Interviewer: The target is a bacterial cytotoxin, or possibly one domain of it: MRVARDPQFIREFTALPKTMQERATQKLALFLENPRHPSLRVKKMEGRGNVWEARITRDYRFTFEIIGDLCKLRRIGTHDILKRP

The starting design is a nanobody: EVQLVESGGGLVQPGGSLRLSCTASGMISGIYLMGWYRQAPGNQRELAATIFSSGSTNYADSVKGRFTISRDKNTVYLQMNSLKPEDTAVYYCHLFLLPLHEDVKAYWGQGTQVTVSS

Predicted starting complex, target first:
């Protein structure tokens, strides 16, 4: 599985608190190795086509879409990103 | 393409020290996290120490105060002091890249054995 990202994802990542950037990086590394890992709590978002969410912490999420064998990272931030994932 | 070349493992007595190094071959740009995970027989691979492209570091609680991670360009070092038998594991260098214009990538080294025995 290849993993790409939107420019928006990069901007939002760099805007995270430093400690959260580190935690997000650790979760993204886990996601690359095993996207089905239970701690990620991956679930498909209703009503948004092929968009999924994963958990970084209780309050922080990232979203992605799956296109064949490509995973495209979309948003990262507090759970507020789920309004426009 | 990036390759990670590790060195510095070995056999040491409790209380001893070892210094691991890991060099990333190739160009690294953008945001990255580089560091070391370790895996003892029968256990899951666990984080030992990491360093961000910014220079910020993070350590597992089990190694804080004894291990120091540092970076010089594309090489990271793990200074391991006051080693304990519980530190016995294969240590894997890890690189996570979040590049500006390419796919997200993660790379693993081949692993280097660290054995701490009395």
């Amino acid at each position: 599985m290849r993993v790409a990202r939107d420019p928006q994802f990069i901007r939002e990542f760099t805007a995270l608190p430093k400690t959260m950037q580190e935690r997000a990086t650790q979760k993204l590394a886990l996601f690359l190795e095993n996207p089905r890992h239970p701690s990620l709590r991956v679930k498909k978002m209703e009503g948004r086509g092929n968009v999924w969410e994963a958990r970084i912490t209780r309050d922080y999420r990232f979203t992605f879409e799956i296109i064949g064998d490509l995973c495209k990272l979309r948003r990262i931030g507090t759970h507020d990103i789920l309004k426009r994932p | 393409e990036v390759q990670l070349v590790e060195s510095g493992g070995g056999l040491v007595q409790p209380g001893g020290s070892l210094r691991l190094s890991c060099t990333a071959s190739g160009m690294i740009s953008g945001i990255y996290l580089m560091g070391w995970y370790r895996q003892a027989p029968g256990n899951q691979r666990e984080l030992a120490a990491t360093i961000f492209s910014s220079g910020s570091t993070n350590y597992a609680d089990s190694v804080k105060g004894r291990f120091t991670i540092s970076r010089d360009k594309n090489t990271v070092y793990l200074q391991m002091n006051s080693l304990k038998p519980e530190d016995t594991a294969v240590y894997y260098c890890h690189l996570f890249l979040l590049p500006l214009h390419e796919d997200v990538k993660a790379y693993w080294g081949q692993g280097t054995q660290v054995t701490v025995s009395s």

How does it sit?

Designer: Every structure and outcome here comes from computation rather than measurement. Numbering runs sequentially along each chain, not by an antibody scheme. In the binder's CDR3, Asp103 forms a salt bridge with target Arg2, Val104 pairs backbones with target Val3, and the backbones of Pro99 and Leu100 hydrogen-bond to target Arg5, all along one strand. Binder Phe96 lies on a helical patch formed by target Thr25, Leu28, Ala29 and Leu32. CDR1 and CDR2 cover more helical surface, including target Phe13, Glu22 and Thr25.

Interviewer: Predict the consequence of V104I for target engagement.

Designer: Probably no change, so the parent sequence stays. Isoleucine keeps the backbone bond and packing with target Val3 but loses valine's contact with target Leu32. Either branched hydrophobic side chain seems acceptable here.

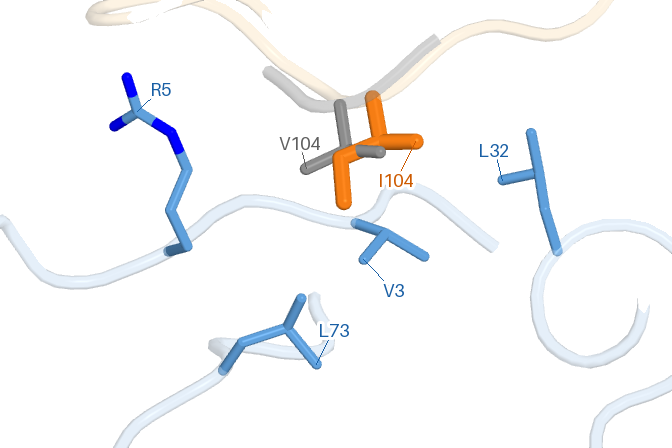
V104I, with the old side chain gray, the new one orange, and target Val3, Arg5, Leu32 and Leu73 blue. The close-ups each come from a single predicted structure, whose polar contacts are dashed; the text follows the consensus of the predictions, so the two can differ.

Interviewer: Does H101R+D103N+K105F bind better or worse than the parent sequence?

Designer: Worse, by prediction, and it is dropped. Binder His101 and Lys105 only graze the target in the parent, while Asp103 pairs with target Arg2. Neutral asparagine cannot form that salt bridge, a plausible cost, but there is no reliable structure and the three mutations cannot be separated.

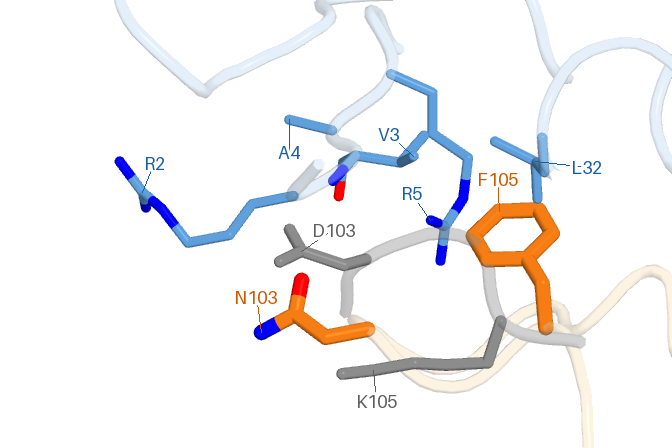
D103N and K105F near target Arg2, Val3 and Leu32.

Interviewer: Label F96Y+D103V as gain, loss or neutral for binding.

Designer: A large predicted loss, also discarded. The model cannot place this design with confidence. Tyrosine may push a hydroxyl into the mostly nonpolar patch around target Leu28 and Leu32, while valine removes the charge facing target Arg2. Either could be responsible.

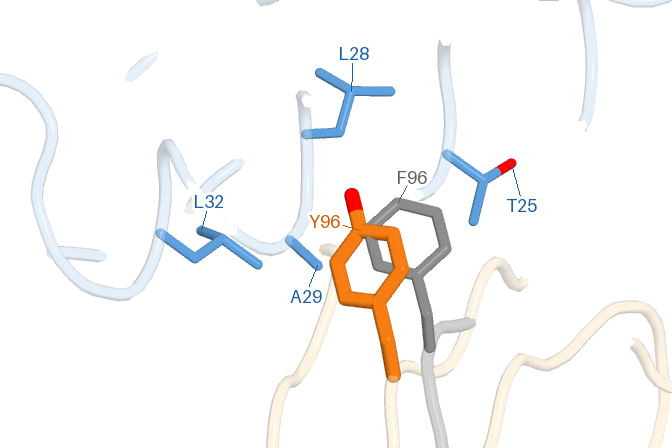
F96Y against target Thr25, Leu28, Ala29 and Leu32.

Interviewer: What does H101Y do to engagement?

Designer: Probably nothing, and histidine stays. Both rings merely brush target Arg5, so there appears to be little interaction to gain or lose.

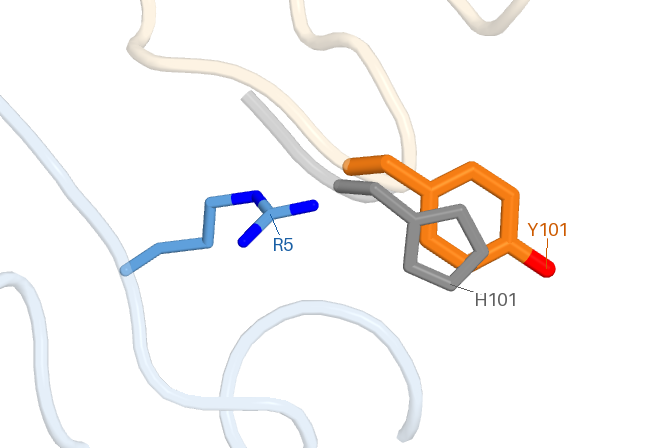
H101Y beside target Arg5.

Interviewer: Tell me whether L33A+F52M+F96V leaves binding better or worse.

Designer: Far worse, as computed, so the parent stands. There, binder Leu33, Phe52 and Phe96 all meet target Thr25, and the two rings cover neighboring helical surface. Shrinking the leucine and removing both rings probably hollows out that packing, though no dependable pose shows it.

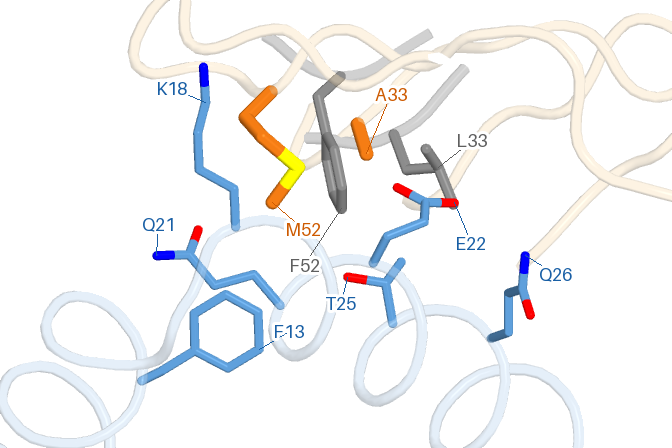
F52M and L33A near target Gln21, Glu22, Thr25 and Gln26.

Interviewer: Is P99A a gain, a loss or neutral?

Designer: Neutral in the prediction, and proline stays. Its backbone bond to target Arg5 disappears and alanine finds no stable contact, but binder Val104 now rests against that arginine. The two changes may offset each other.

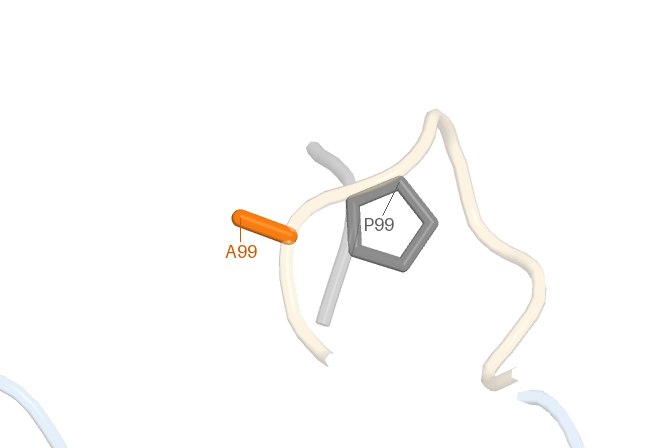
P99A, with no target residue close enough to draw.

Interviewer: Predict how E102G affects engagement.

Designer: Probably stronger engagement, and this becomes the parent sequence. Glutamate and glycine both only skim target Arg5, so the contacts don't explain it. Glycine allows backbone angles that other residues disfavor, which might ease the turn in CDR3.

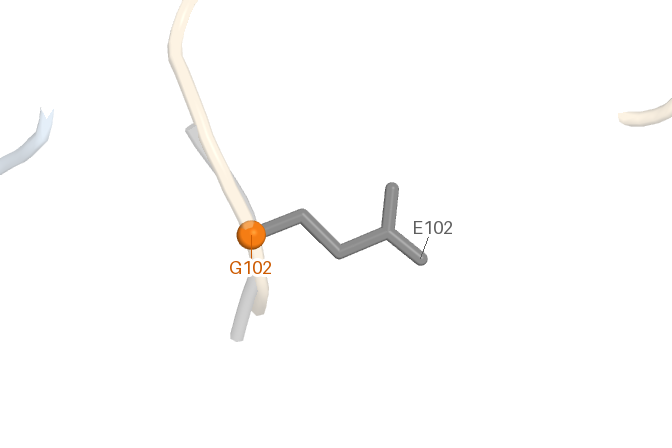
E102G, with no target residue near enough to appear.

Interviewer: Is L98M+V104I better or worse than that new parent?

Designer: Predicted binding is far better, and both mutations carry forward. Binder Leu98 touches target Phe9, Ile10 and Phe13, whereas the more flexible methionine spans target Phe13 and Thr25. Binder Ile104 keeps its hold on target Val3 and touches Arg5 in place of Leu32. A backbone bond to target Arg5 passes from binder Leu100 to Gly102, binder Phe52 trades target Gln21 for Gln26, and binder Leu33 leaves target Thr25.

This looks like a resettling of the interface. V104I alone is neutral in the starting design, which points to methionine or to the combination, but L98M is never seen alone.

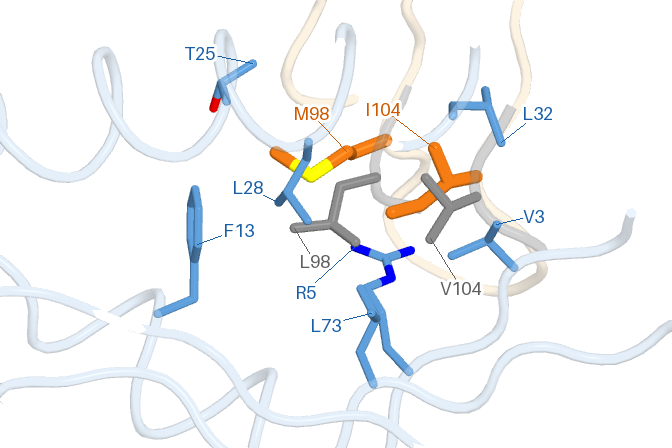
L98M and V104I among target Val3, Arg5, Phe13 and Thr25.

Interviewer: How would you label F96L: gain, loss or neutral?

Designer: A predicted loss, so phenylalanine stays. Leucine still touches target Thr25 and Ala29 but no longer reaches Leu28 or Leu32. Being hydrophobic is apparently not enough, and the patch seems to need the ring's breadth.

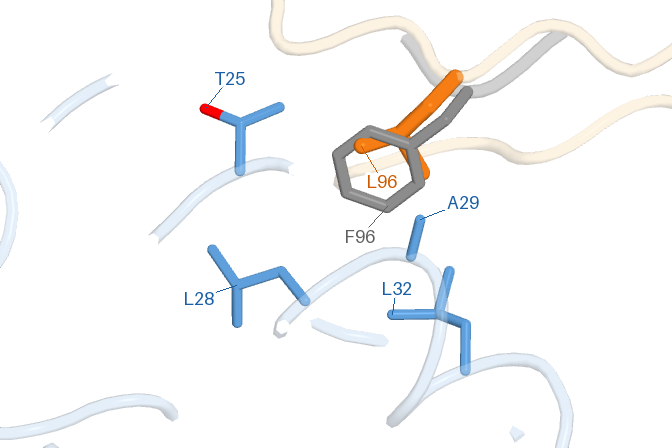
F96L facing target Thr25, Leu28, Ala29 and Leu32.

Interviewer: What is the consequence of L33Y+P99Y for engagement?

Designer: Probably much weaker engagement, and neither is kept. In the parent, binder Leu33 lies against target Gln26 and the backbone of binder Pro99 bonds to target Arg5. One tyrosine might crowd the helix and the other loosen the loop, but no trustworthy structure supports either guess.

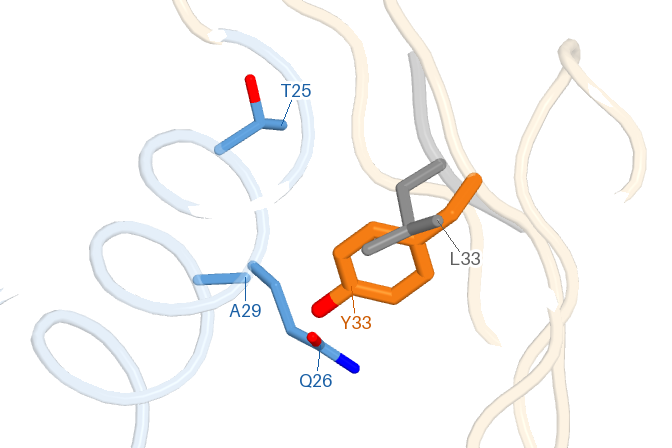
L33Y near target Thr25, Gln26 and Ala29.

Interviewer: Does F96L+P99Y+I104R leave binding better or worse?

Designer: Far worse in the model, with an uncertain pose, and it is set aside. F96L is already unfavorable alone. Arginine also puts a long, charged side chain where isoleucine meets target Val3 and Arg5, possibly repelling the latter. The share due to P99Y is unknown.

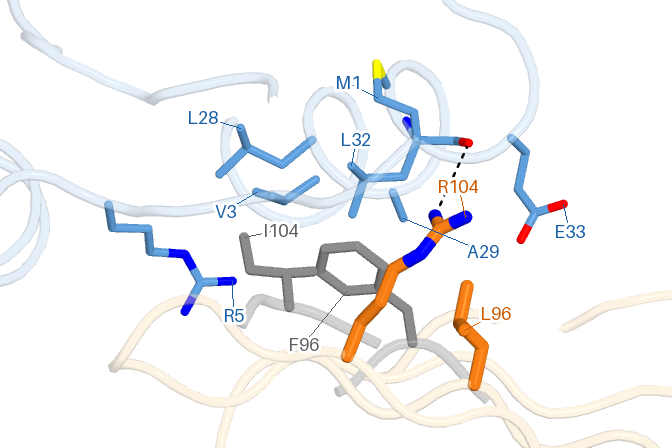
I104R and F96L near target Val3, Arg5, Leu28 and Leu32.

Interviewer: Gain, loss or neutral for L33I+F52L+L100P?

Designer: A predicted gain, and all three join the parent sequence. Binder Ile33 touches target Thr25 as well as Gln26, while the smaller Leu52 gives up target Thr25 and keeps Glu22 and Gln26. Binder Ile31 also reaches target Thr25, and binder His94 meets target Glu33. Proline, like the leucine it replaces, hardly contacts target Arg5. A closer fit on the helix or a stiffer loop could explain the gain, but no single mutation can claim it.

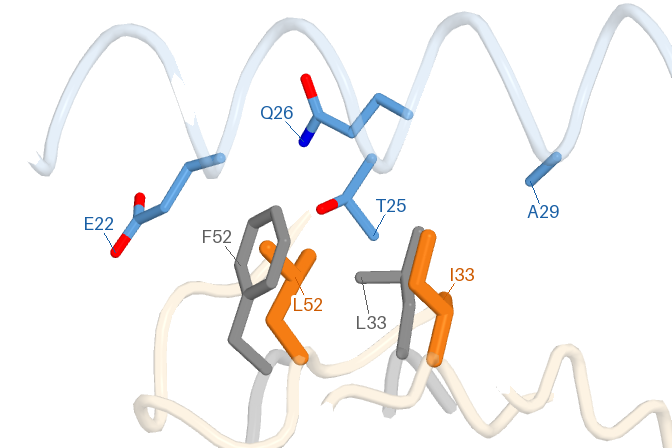
F52L and L33I against target Glu22, Thr25, Gln26 and Ala29.

Interviewer: Predict engagement for H101W+G102W+I104Y.

Designer: Probably far weaker, so the parent is unchanged. No convincing complex emerges. Tryptophan removes the freedom of binder Gly102, whose backbone bonds to target Arg5, and tyrosine may be too large for isoleucine's place among target Val3, Arg5 and Leu32. Binder His101 is peripheral and tolerates tyrosine, making it a weaker suspect.

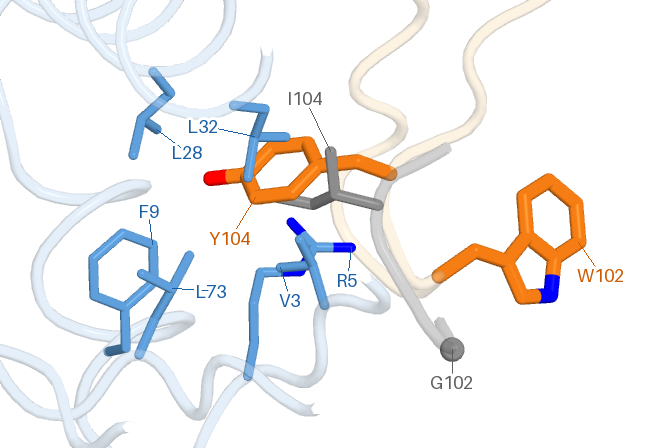
I104Y and G102W near target Val3, Arg5, Phe9 and Leu32.

Interviewer: Tell me whether F96I+D103K+A106Y binds better or worse.

Designer: Far worse, by prediction, and it is not retained. Its placement is unreliable, so I can only reason from the parent. Isoleucine removes the ring from the helical patch, lysine sets a positive charge opposite target Arg2, and tyrosine adds bulk where alanine just reaches target Leu32 and Glu33. Any of these might hurt.

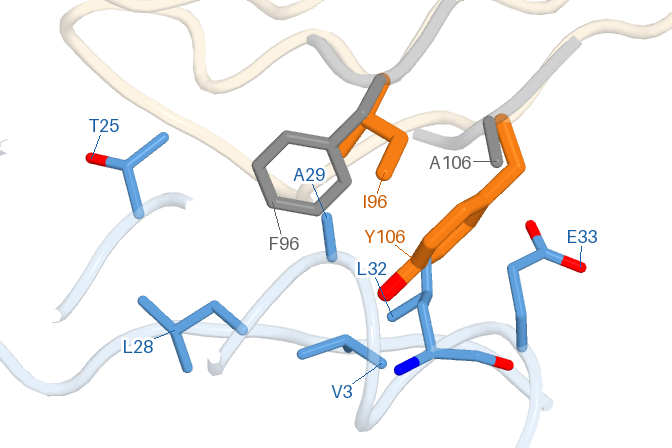
F96I and A106Y laid onto the parent's pose, near target Thr25, Leu28, Leu32 and Glu33.

Interviewer: Which label fits P100F+I104F?

Designer: A large computed loss, and both are dropped. Binder Pro100 makes little contact, while Ile104 nestles among target Val3, Arg5 and Leu32. A ring there could pry apart the paired backbones, or losing proline could relax the loop. Without a credible pose, the cause stays open.

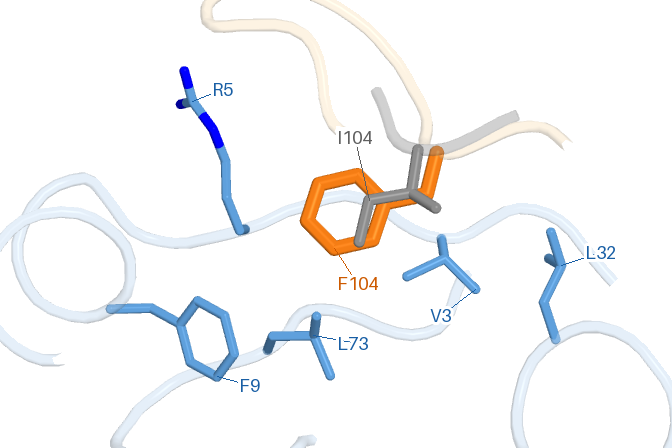
I104F near target Val3, Arg5, Phe9, Leu32 and Leu73.

Interviewer: What should I expect for engagement with I104S?

Designer: Probably much weaker engagement, so isoleucine stays. Serine preserves the backbone bond and contact with target Val3 but loses the packing against target Arg5 and Leu32. This suggests that backbone pairing needs a nonpolar side chain filling the space beside it.

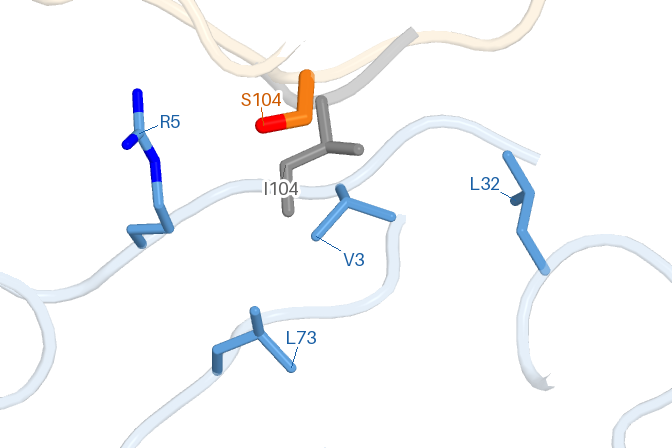
I104S among target Val3, Arg5, Leu32 and Leu73.

Interviewer: Is binding better or worse with P100R?

Designer: Far worse, as modelled, and proline stays. Both residues only graze target Arg5, and binder Asp103 loses its contact with target Ala4, a small change for so large an effect. Lost loop rigidity or repulsion from target Arg5 may contribute.

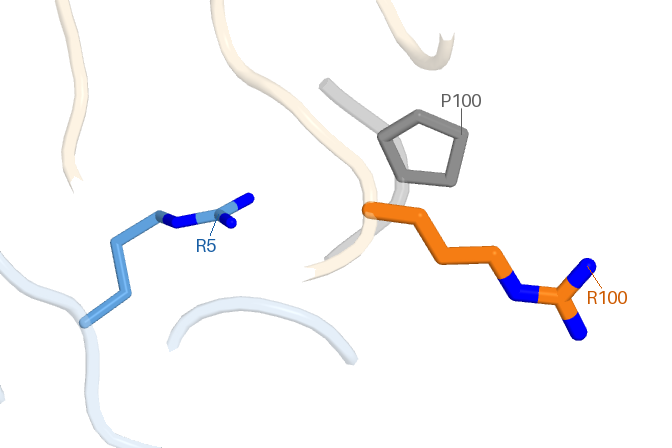
P100R beside target Arg5.

Interviewer: Which design comes out best overall?

Designer: The one carrying L33I+F52L+L98M+L100P+E102G+V104I. It has a confidently modelled interface and is predicted to bind far better than the start. Its sequence is: EVQLVESGGGLVQPGGSLRLSCTASGMISGIYIMGWYRQAPGNQRELAATILSSGSTNYADSVKGRFTISRDKNTVYLQMNSLKPEDTAVYYCHLFLMPPHGDIKAYWGQGTQVTVSS

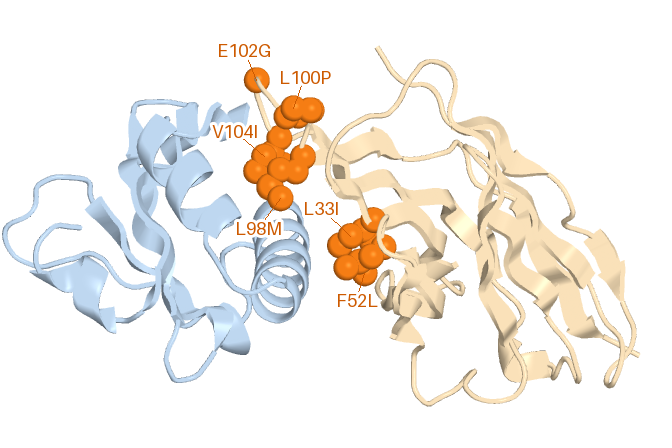
The whole final complex, with the target pale blue, the binder pale orange and the mutated side chains as orange spheres.

Interviewer: What does this target want from a binder?

Designer: The predictions favor a CDR3 that grips both strand and helix. The clearest preferences are for phenylalanine at binder position 96, covering target Thr25, Leu28, Ala29 and Leu32, and a medium, branched hydrophobic residue at 104, pairing backbones with target Val3. Aspartate at 103 complements target Arg2, though it is only ever replaced alongside other mutations.

Within that loop, glycine at 102 is favored over glutamate, and proline at 100 over arginine. Methionine at 98 against target Phe13, and isoleucine at 33 and leucine at 52 around target Gln26, belong to favorable combinations. Polar contacts border this packing, with binder Ser54 and Ser56 hydrogen-bonding to target Glu22 and binder His94 to target Glu33.

The predictions argue against shrinking binder position 96, putting serine at 104 or putting arginine at 100. Less directly, since the evidence comes from combined mutations, they also disfavor losing the negative charge at 103 and placing aromatic or positively charged side chains at 104.